Student: The target is a GGDEF domain-containing protein from Oceanisphaera profunda.

Target sequence: MLQECLKQAITLAQRIEIPLAVLFIDLNGFKQVNDTYGHEVGDCLLQQVKLLLRDSDTLARMGGDEFVALLTQVKDAEGVKQSMACIEAAMATPFQIQHHTLHCYVSQGAALYPEDGISALI

Starting minibinder: SPFSELRRALRPLLEAPTHGMQEVVEQFRRNGGSEEDLIAQLIEVLEDFVEQLKDFIEEHVGEENPDFKKIGGQIIEIFEDRVEELREILEEQ

In silico complex, binder last:
């Protein structure tokens, strides 16, 4: 009886959890790319960074070298960590834009929903 | 900076619905109750979050950051869809 009620409560709570992640991204060196090569080159770099994300993901520039991304097709924290590692690895490789070799690297943090799952109550 | 404040404020805001739902489930586990009461309390947690996120977007982002406003809107829509699903379940009770 009590275990069945608790299981029902967990099941209902899990139905309303849709995994998503908000990434806080610092593109170190991006301002210098714009200052050195102009905004057209910087915009090309941003387009290449956006290609590392899915079409369902959204990237917003907050100012300077600071960006926020919404990831909506994540399954769990492992998937978020894999996405962050993929972005970091891709950014570790120099970019070739308009005859320039550009170096830009990323520092990332994440906020996940749901964190530590409601099922831990079982 | 405005971005540092955004990072500092947004993370706990996104985590609050999970904590609120955990509290609701823990109280249901201890005290029991009807499934209808449980659903109603989960709806309240999600609605509180949606209102807090709307206020946060208006306060910290304003109209000059349409890309971040879009991110906020997408999160709001996801949670509003879940509230509607829960309300449909409650009405079937």
């Amino acid at each position: 009886m009590l275990q069945e009620c608790l299981k029902q409560a967990i099941t209902l709570a899990q139905r309303i959890e849709i995994p998503l992640a908000v990434l806080f991204i610092d593109l170190n060196g991006f301002k210098q790319v714009n200052d050195t090569y102009g905004h057209e080159v910087g915009d090309c770099l941003l387009q290449q960074v956006k290609l590392l994300l899915r079409d369902s993901d959204t990237l917003a520039r907050m100012g300077g070298d600071e960006f926020v991304a919404l990831l909506t097709q994540v399954k769990d924290a492992e998937g978020v960590k894999q996405s962050m590692a993929c972005i970091e690895a891709a950014m570790a490789t120099p970019f070739q834009i308009q005859h320039h070799t550009l170096h830009c690297y990323v520092s990332q943090g994440a906020a996940l929903y749901p964190e530590d799952g409601i099922s831990a109550l079982i | 900076s405005p971005f540092s404040e955004l990072r500092r404020a947004l993370r706990p805001l996104l985590e609050a619905p999970t904590h609120g739902m955990q509290e609701v489930v823990e109280q249901f586990r201890r005290n029991g109750g009807s499934e209808e009461d449980l659903i109603a309390q989960l709806i309240e947690v999600l609605e509180d979050f949606v209102e807090q996120l709307k206020d946060f977007i208006e306060e910290h982002v304003g109209e000059e950051n349409p890309d971040f406003k879009k991110i906020g809107g997408q999160i709001i829509e996801i949670f509003e869809d879940r509230v509607e699903e829960l309300r449909e379940i409650l009405e079937e009770q």

Tutor: All structures and binding effects here are computed predictions, with no laboratory measurement behind them.

Student: What do Arg11Val, Leu46Lys and Phe79Tyr do to the starting binder?

Tutor: Together they leave predicted binding about level. Val11 gives up arginine's hydrogen bond to the target's Ala110 backbone and touches Phe24. Lys46 trades contact with target Ile16 for a salt bridge to Glu115, while Tyr79 keeps Tyr113 and adds Pro114. Gains and losses may cancel. The starting design remains our template, the best so far.

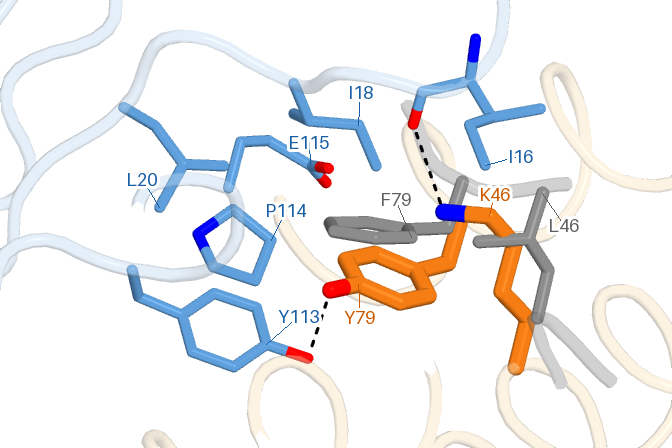
Phe79Tyr and Leu46Lys near target Ile16, Tyr113, Pro114 and Glu115, with old side chains gray, new ones orange and target residues blue. Dashes in these pictures mark polar contacts in a single prediction; only those that persist from model to model count as bonds in the text.

Student: And Arg11Leu alone?

Tutor: Predicted binding hardly moves, so the template stays. Leucine still touches the target's Ala111 but cannot hydrogen-bond to Ala110, suggesting that bond is dispensable.

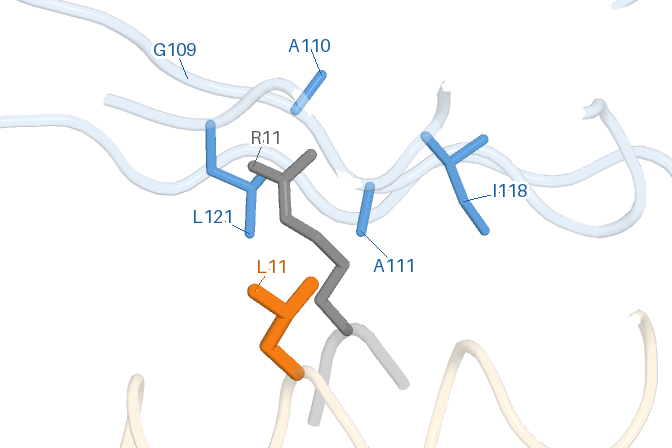
Arg11Leu beside target Ala110 and Ala111.

Student: How about Met21His, Val25Gln and Gln74Trp?

Tutor: That variant is a far poorer predicted binder, with no reliable placement on the target. In the template, Met21 and Val25 meet greasy target side chains, including Ile16, Ile118 and Leu121, and Gln74 hydrogen-bonds to target Thr58. Polar replacements or tryptophan's bulk could each be responsible.

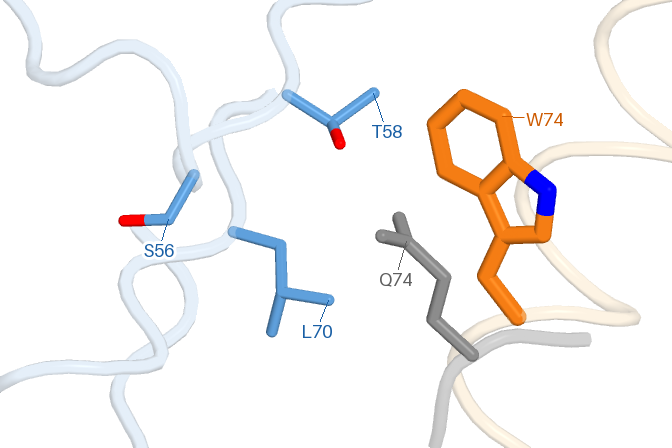
Gln74Trp near target Thr58 and Leu70, overlaid on the template's pose.

Student: What about Ile89Val, in the binder's third helix?

Tutor: It makes no real difference to predicted binding and is not kept. Isoleucine only grazes the target's Leu12 and Arg15, and valine still grazes Arg15, so trimming this peripheral side chain probably costs little.

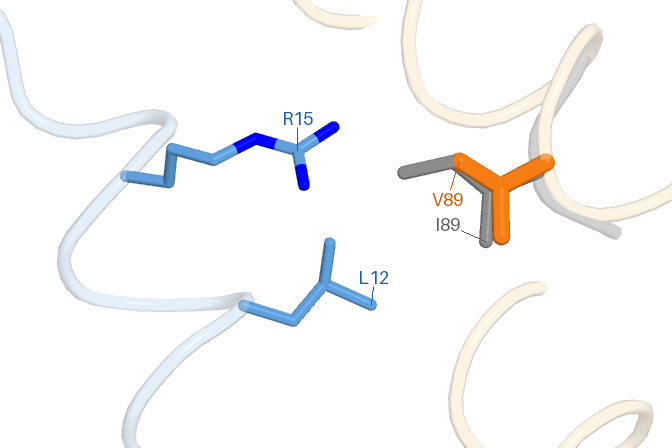
Ile89Val beside target Leu12 and Arg15.

Student: What happens with Arg7Gln, in the first helix?

Tutor: Predicted binding is essentially unchanged, and the template stands. Glutamine retains contact with the target's Phe24 but loses the salt bridge to Asp26. That charge pair apparently adds little, as is common when water competes for both partners.

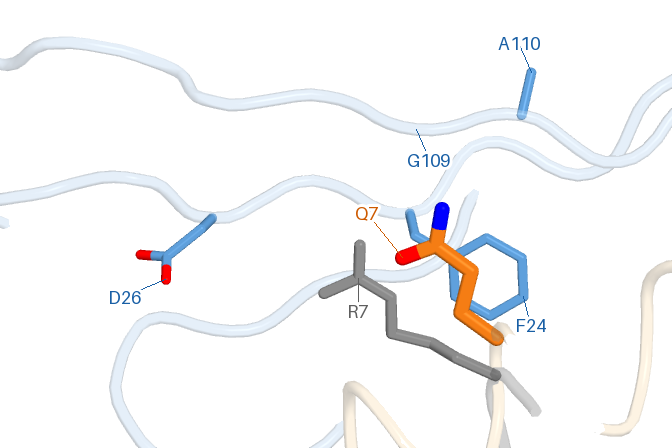
Arg7Gln near target Phe24 and Asp26.

Student: And Phe3Tyr?

Tutor: It is predicted to boost binding and becomes the template. Phe3 lies against the target's Phe24, Met62, Glu66, Phe67 and Val68; Tyr3 keeps only Met62, while binder Leu14 gains target Ala111. The added hydroxyl may favor a more exposed ring and a shifted fit, but the contacts alone don't explain the gain.

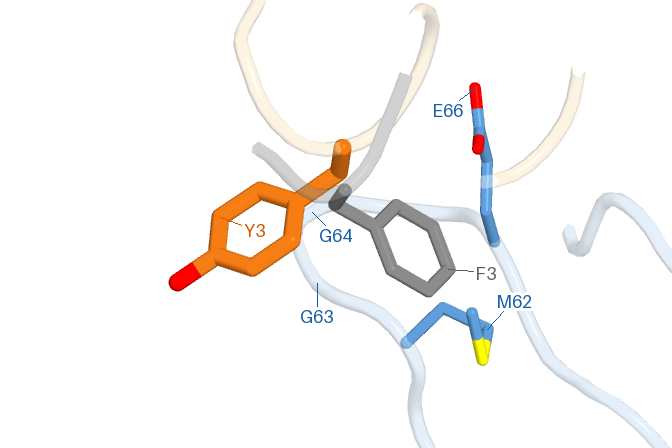
Phe3Tyr near target Met62 and Glu66, with the old binder overlaid on the new pose.

Student: What do Thr18His, Phe49Leu and Arg82Asn give?

Tutor: A poorer predicted binder, so none is kept. Where threonine only brushes the target, His18 hydrogen-bonds to Glu17 and contacts Tyr113 and Pro114. Asn82 shifts arginine's backbone hydrogen bond from target Arg15 to Ile16, and position 49 has no consistent contact either way. Binder Leu14, Leu42 and Ile89 lose contacts, which may outweigh the additions.

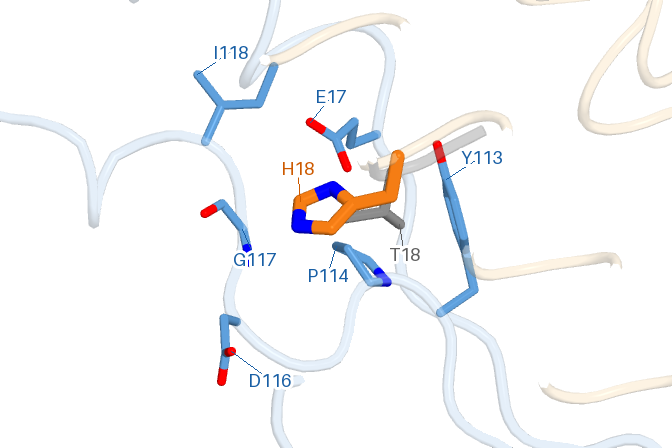
Thr18His near target Glu17, Tyr113 and Pro114, with the old binder overlaid on the new pose.

Student: How does Pro17Phe fare?

Tutor: It is predicted to diminish binding sharply. Neither residue touches the target consistently here, so contacts offer little explanation. Proline may shape the binder's first helix in a way phenylalanine cannot, and it stays.

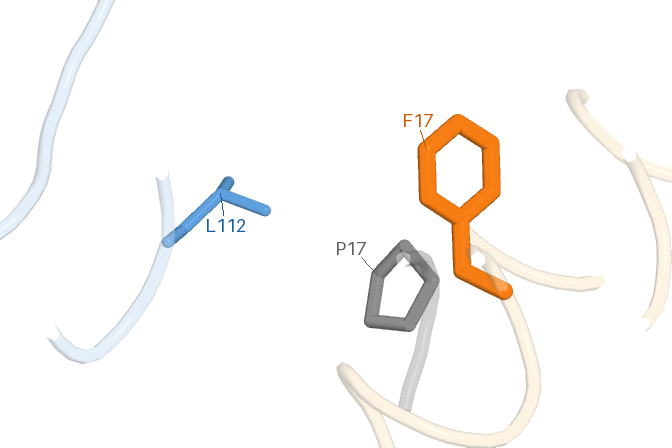
Pro17Phe with target Leu112.

Student: Suppose we combine Leu6Met, Leu14Glu and Phe49Tyr?

Tutor: Predicted binding falls steeply, and the binder's position becomes uncertain. In the template, Leu6 rests on the target's Met62, Leu14 on Val22 and Ala111, and Phe49 has no lasting target contact. Placing a charge against that nonpolar surface makes Glu14 a plausible culprit, though it is not isolated.

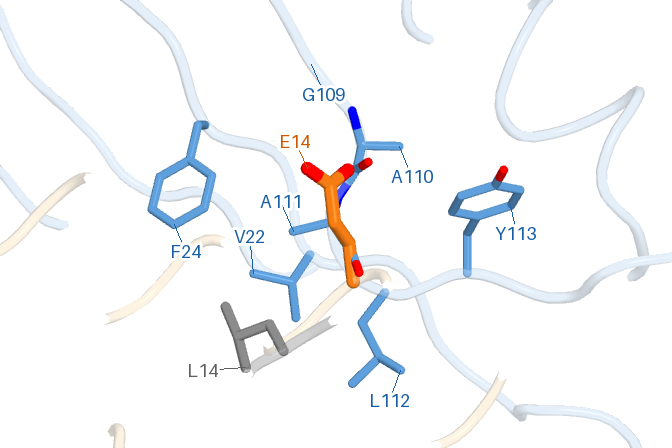
Leu14Glu near target Val22 and Ala111, overlaid on the template's pose.

Student: And Arg7Met, Thr18Gly and Met21Ser?

Tutor: This is a much poorer predicted binder, without a dependable pose. Arg7's salt bridge to target Asp26 already looked expendable. Serine is too small to replace Met21 against target Ile16 and Ile118, and glycine could loosen the helix where Thr18 skims Tyr113. Those are suspicions only, since the swaps come together.

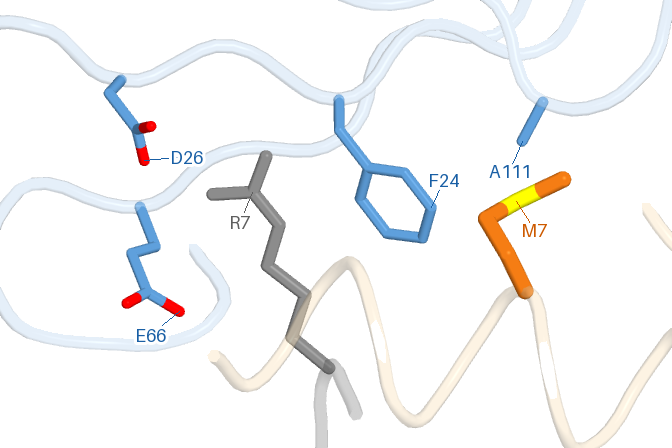
Arg7Met near target Phe24 and Asp26, overlaid on the template's pose.

Student: What does Ile75Val do?

Tutor: It is predicted to diminish binding. Valine still meets the target's Leu70, but binder Leu42 loses target Ile16, and Arg82 loses its hydrogen bond to the Arg15 backbone. The smaller side chain may alter how the third helix sits.

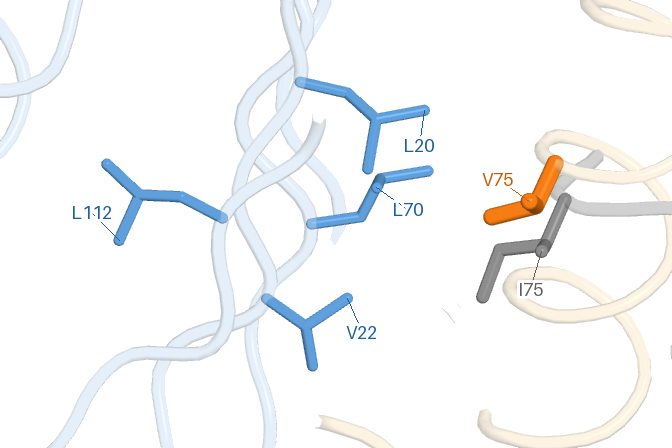
Ile75Val among target Leu20, Val22 and Leu70.

Student: And Ile75Phe?

Tutor: Here predicted binding drops a long way. The ring reaches the target's Leu20 and Val22 as well as Leu70, yet binder Arg82 again loses its bond to Arg15. With both smaller and larger residues faring worse, isoleucine's shape seems to matter more than extra contact. The template keeps it.

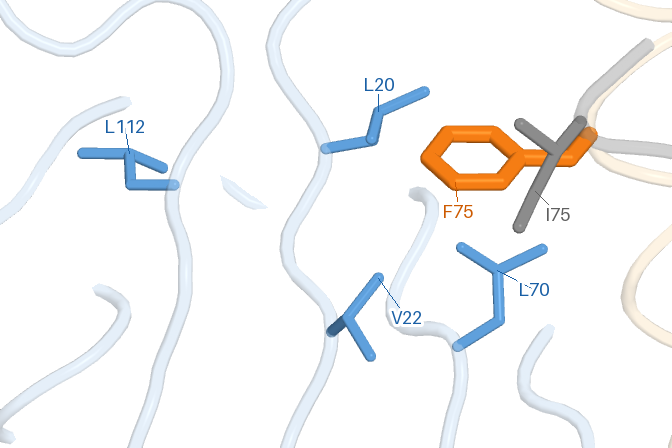
Ile75Phe among target Leu20, Val22 and Leu70.

Student: What about Arg7Met, Glu26Tyr and Leu38Tyr?

Tutor: This variant is a better predicted binder, and all three swaps enter the template. Met7 drops the salt bridge to target Asp26 and spreads its flexible, nonpolar chain over Phe24, Met62, Glu66 and Val68. Tyr38 keeps leucine's contact with target Leu12 and adds a hydrogen bond to its backbone. Tyr26 has no regular contact, whereas glutamate brushed target Leu121.

Elsewhere, binder Thr18 now hydrogen-bonds to the backbone of target Leu112 and Glu115, and Leu14's backbone bonds to Tyr113. No single swap can take the credit, but Met7 is evidently tolerated in this company.

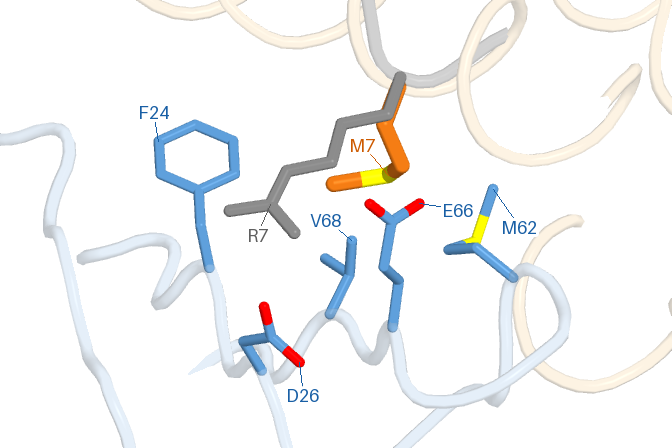
Arg7Met among target Phe24, Asp26, Met62, Glu66 and Val68.

Student: How does Pro17Phe behave on this template?

Tutor: It is again predicted to diminish binding severely, now leaving no trustworthy pose. Pro17 touches the target's Tyr113 here, but the swap also hurts when that contact is absent, which points toward a role in backbone shape or a lack of room for the ring.

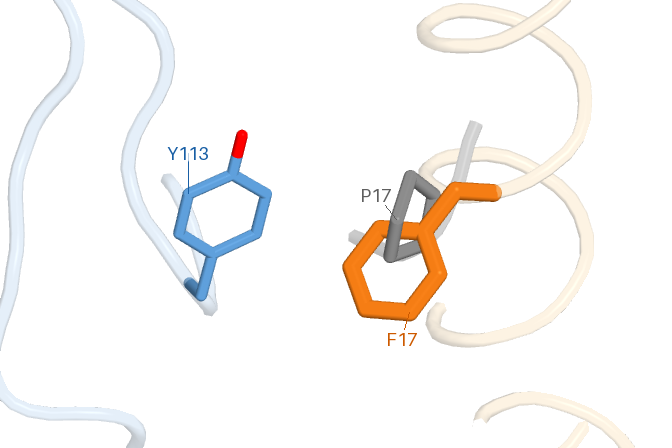
Pro17Phe beside target Tyr113, overlaid on the template's pose.

Student: And Val25Arg, Arg29Leu and Leu46Tyr?

Tutor: They make a poorer predicted binder. Arg25 leaves the target's Leu121 for salt bridges with Glu17 and Glu115. Leu29 keeps Leu121 and adds Cys5, Leu6 and Ala9, while Tyr46 hydrogen-bonds to the target's Ile18 backbone, where leucine had no stable contact. However, binder Thr18 and Tyr38 lose their bonds to target Glu115 and Leu12, so the new contacts may come at the expense of the existing fit.

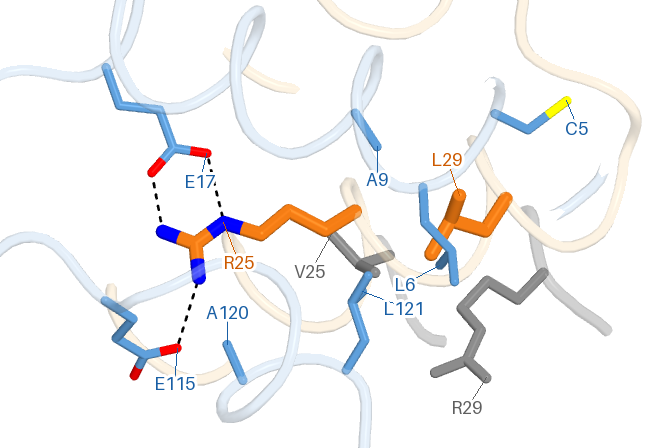
Arg29Leu and Val25Arg near target Leu6, Ala9, Glu17, Glu115 and Leu121.

Student: What comes of Glu35Asp, Tyr38Asp and Asp67Thr?

Tutor: Predicted binding is far weaker, and no convincing arrangement emerges. In the template, Glu35 forms a salt bridge with the target's Arg15, both Glu35 and Tyr38 lean on Leu12, and Asp67 touches Ala60. Short, charged aspartates would probably cover Leu12 badly, although Thr67 could also contribute.

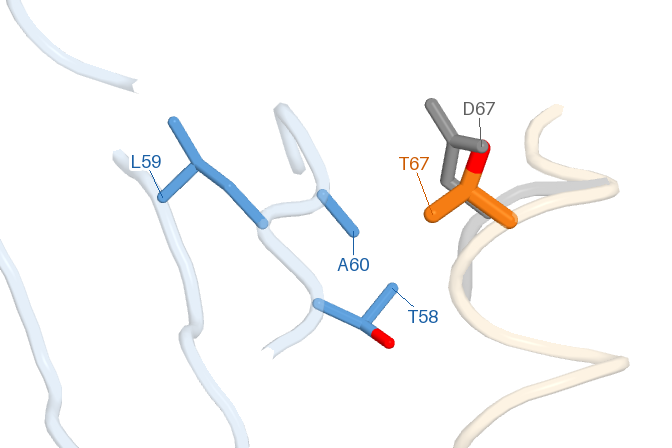
Asp67Thr near target Thr58, Leu59 and Ala60, overlaid on the template's pose.

Student: How about Leu10Phe?

Tutor: It is about an equal predicted binder, so leucine stays. Leu10 lightly touches the target's Met62 and Val68, and phenylalanine sits more fully against Met62. There seems to be room for a ring, but little reward.

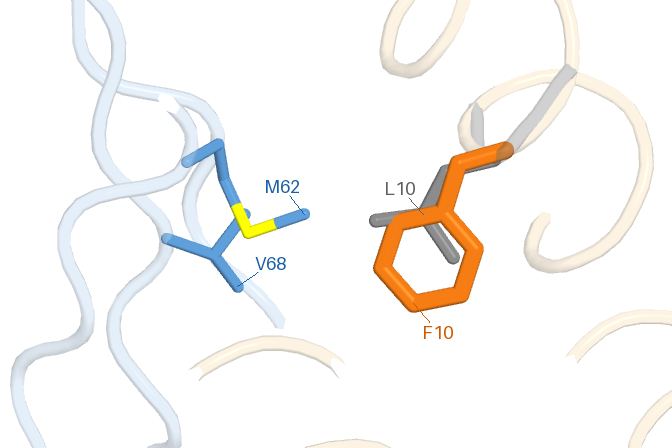
Leu10Phe near target Met62 and Val68.

Student: And Arg29Ile, Tyr38Leu and Arg82Gln?

Tutor: Together they are predicted to diminish binding greatly. Ile29 moves from the target's Leu121 to Leu6 and Ala9. Leu38 still touches Leu12 but cannot hydrogen-bond to it. Gln82 bonds to the target's Ile16 backbone instead of Arg15 and Glu17. Binder Leu14 and Thr18 also lose their hydrogen bonds, so the cost may lie in this whole network.

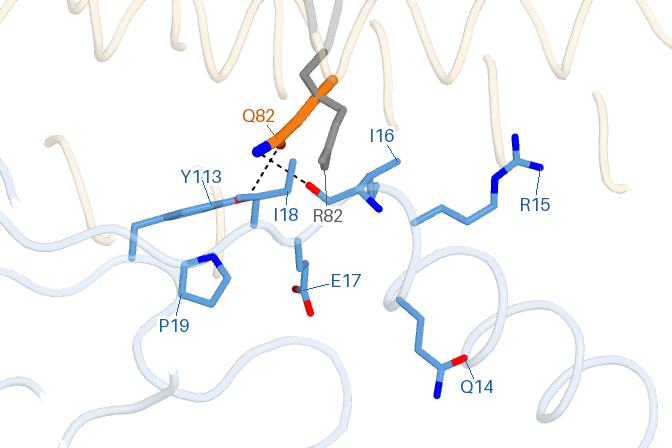
Arg82Gln beside target Arg15, Ile16, Glu17 and Ile18.

Student: What does Arg29Leu do by itself?

Tutor: Predicted binding holds steady, and the template is unchanged. Leucine keeps arginine's contact with the target's Leu121 and adds Ala9. This suggests that its earlier companions, Val25Arg and Leu46Tyr, account for that variant's decline, separately or in combination.

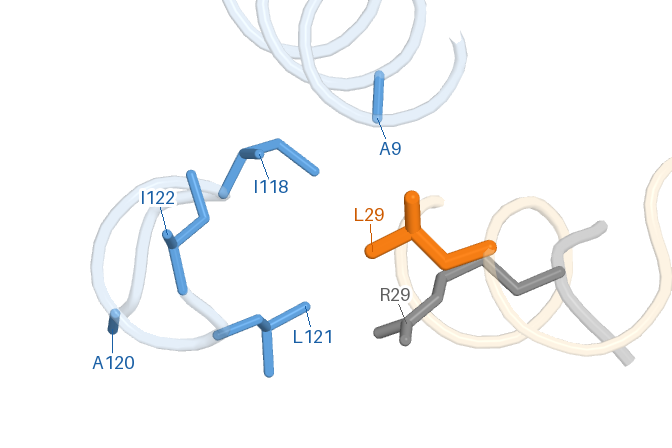
Arg29Leu near target Ala9 and Leu121.

Student: Which design comes out best overall?

Tutor: The one carrying Phe3Tyr, Arg7Met, Glu26Tyr and Leu38Tyr. It is a far better predicted binder than the start, with a confidently modelled interface.

Final sequence: SPYSELMRALRPLLEAPTHGMQEVVYQFRRNGGSEEDYIAQLIEVLEDFVEQLKDFIEEHVGEENPDFKKIGGQIIEIFEDRVEELREILEEQ

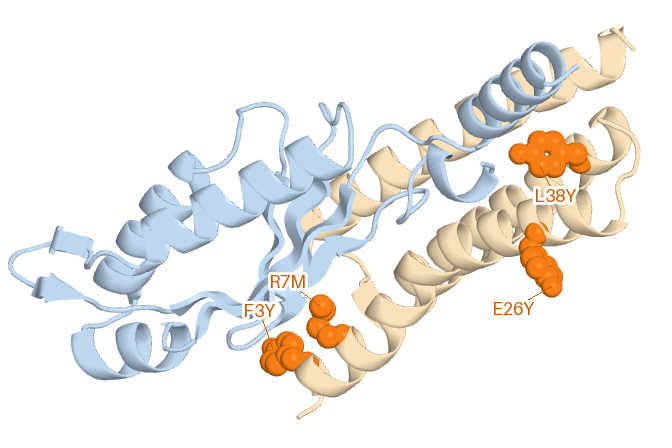
The final complex, with the target pale blue, the binder pale orange and side chains that differ from the start as orange spheres.

Student: So what does this target want from a binder?

Tutor: The predictions favor well-fitted, largely nonpolar side chains over the target's Val22, Phe24, Met62, Val68 and Leu70, supplied by binder Tyr3, Leu6, Met7, Leu14, Phe68, Ile71 and Ile75. Binder Met21 and Val25 add greasy cover for target Ile16 and Leu121. They also favor polar groups that reach the target's backbone: Thr18 to Leu112 and Glu115, Tyr38 to Leu12, and the long Arg82 to Arg15 and Glu17.

Single swaps give the clearest evidence, supporting tyrosine at binder position 3, proline at 17 and isoleucine at 75, while 10, 11, 29 and 89 tolerate the nonpolar alternatives tried. The predictions argue against phenylalanine at 17 and resizing 75. More tentatively, since these swaps come in groups, they disfavor polar or charged residues at 14, 21 and 25, and giving up Tyr38 or Arg82. Extra salt bridges or contacts bring no predicted benefit in the variants that disturb this fit.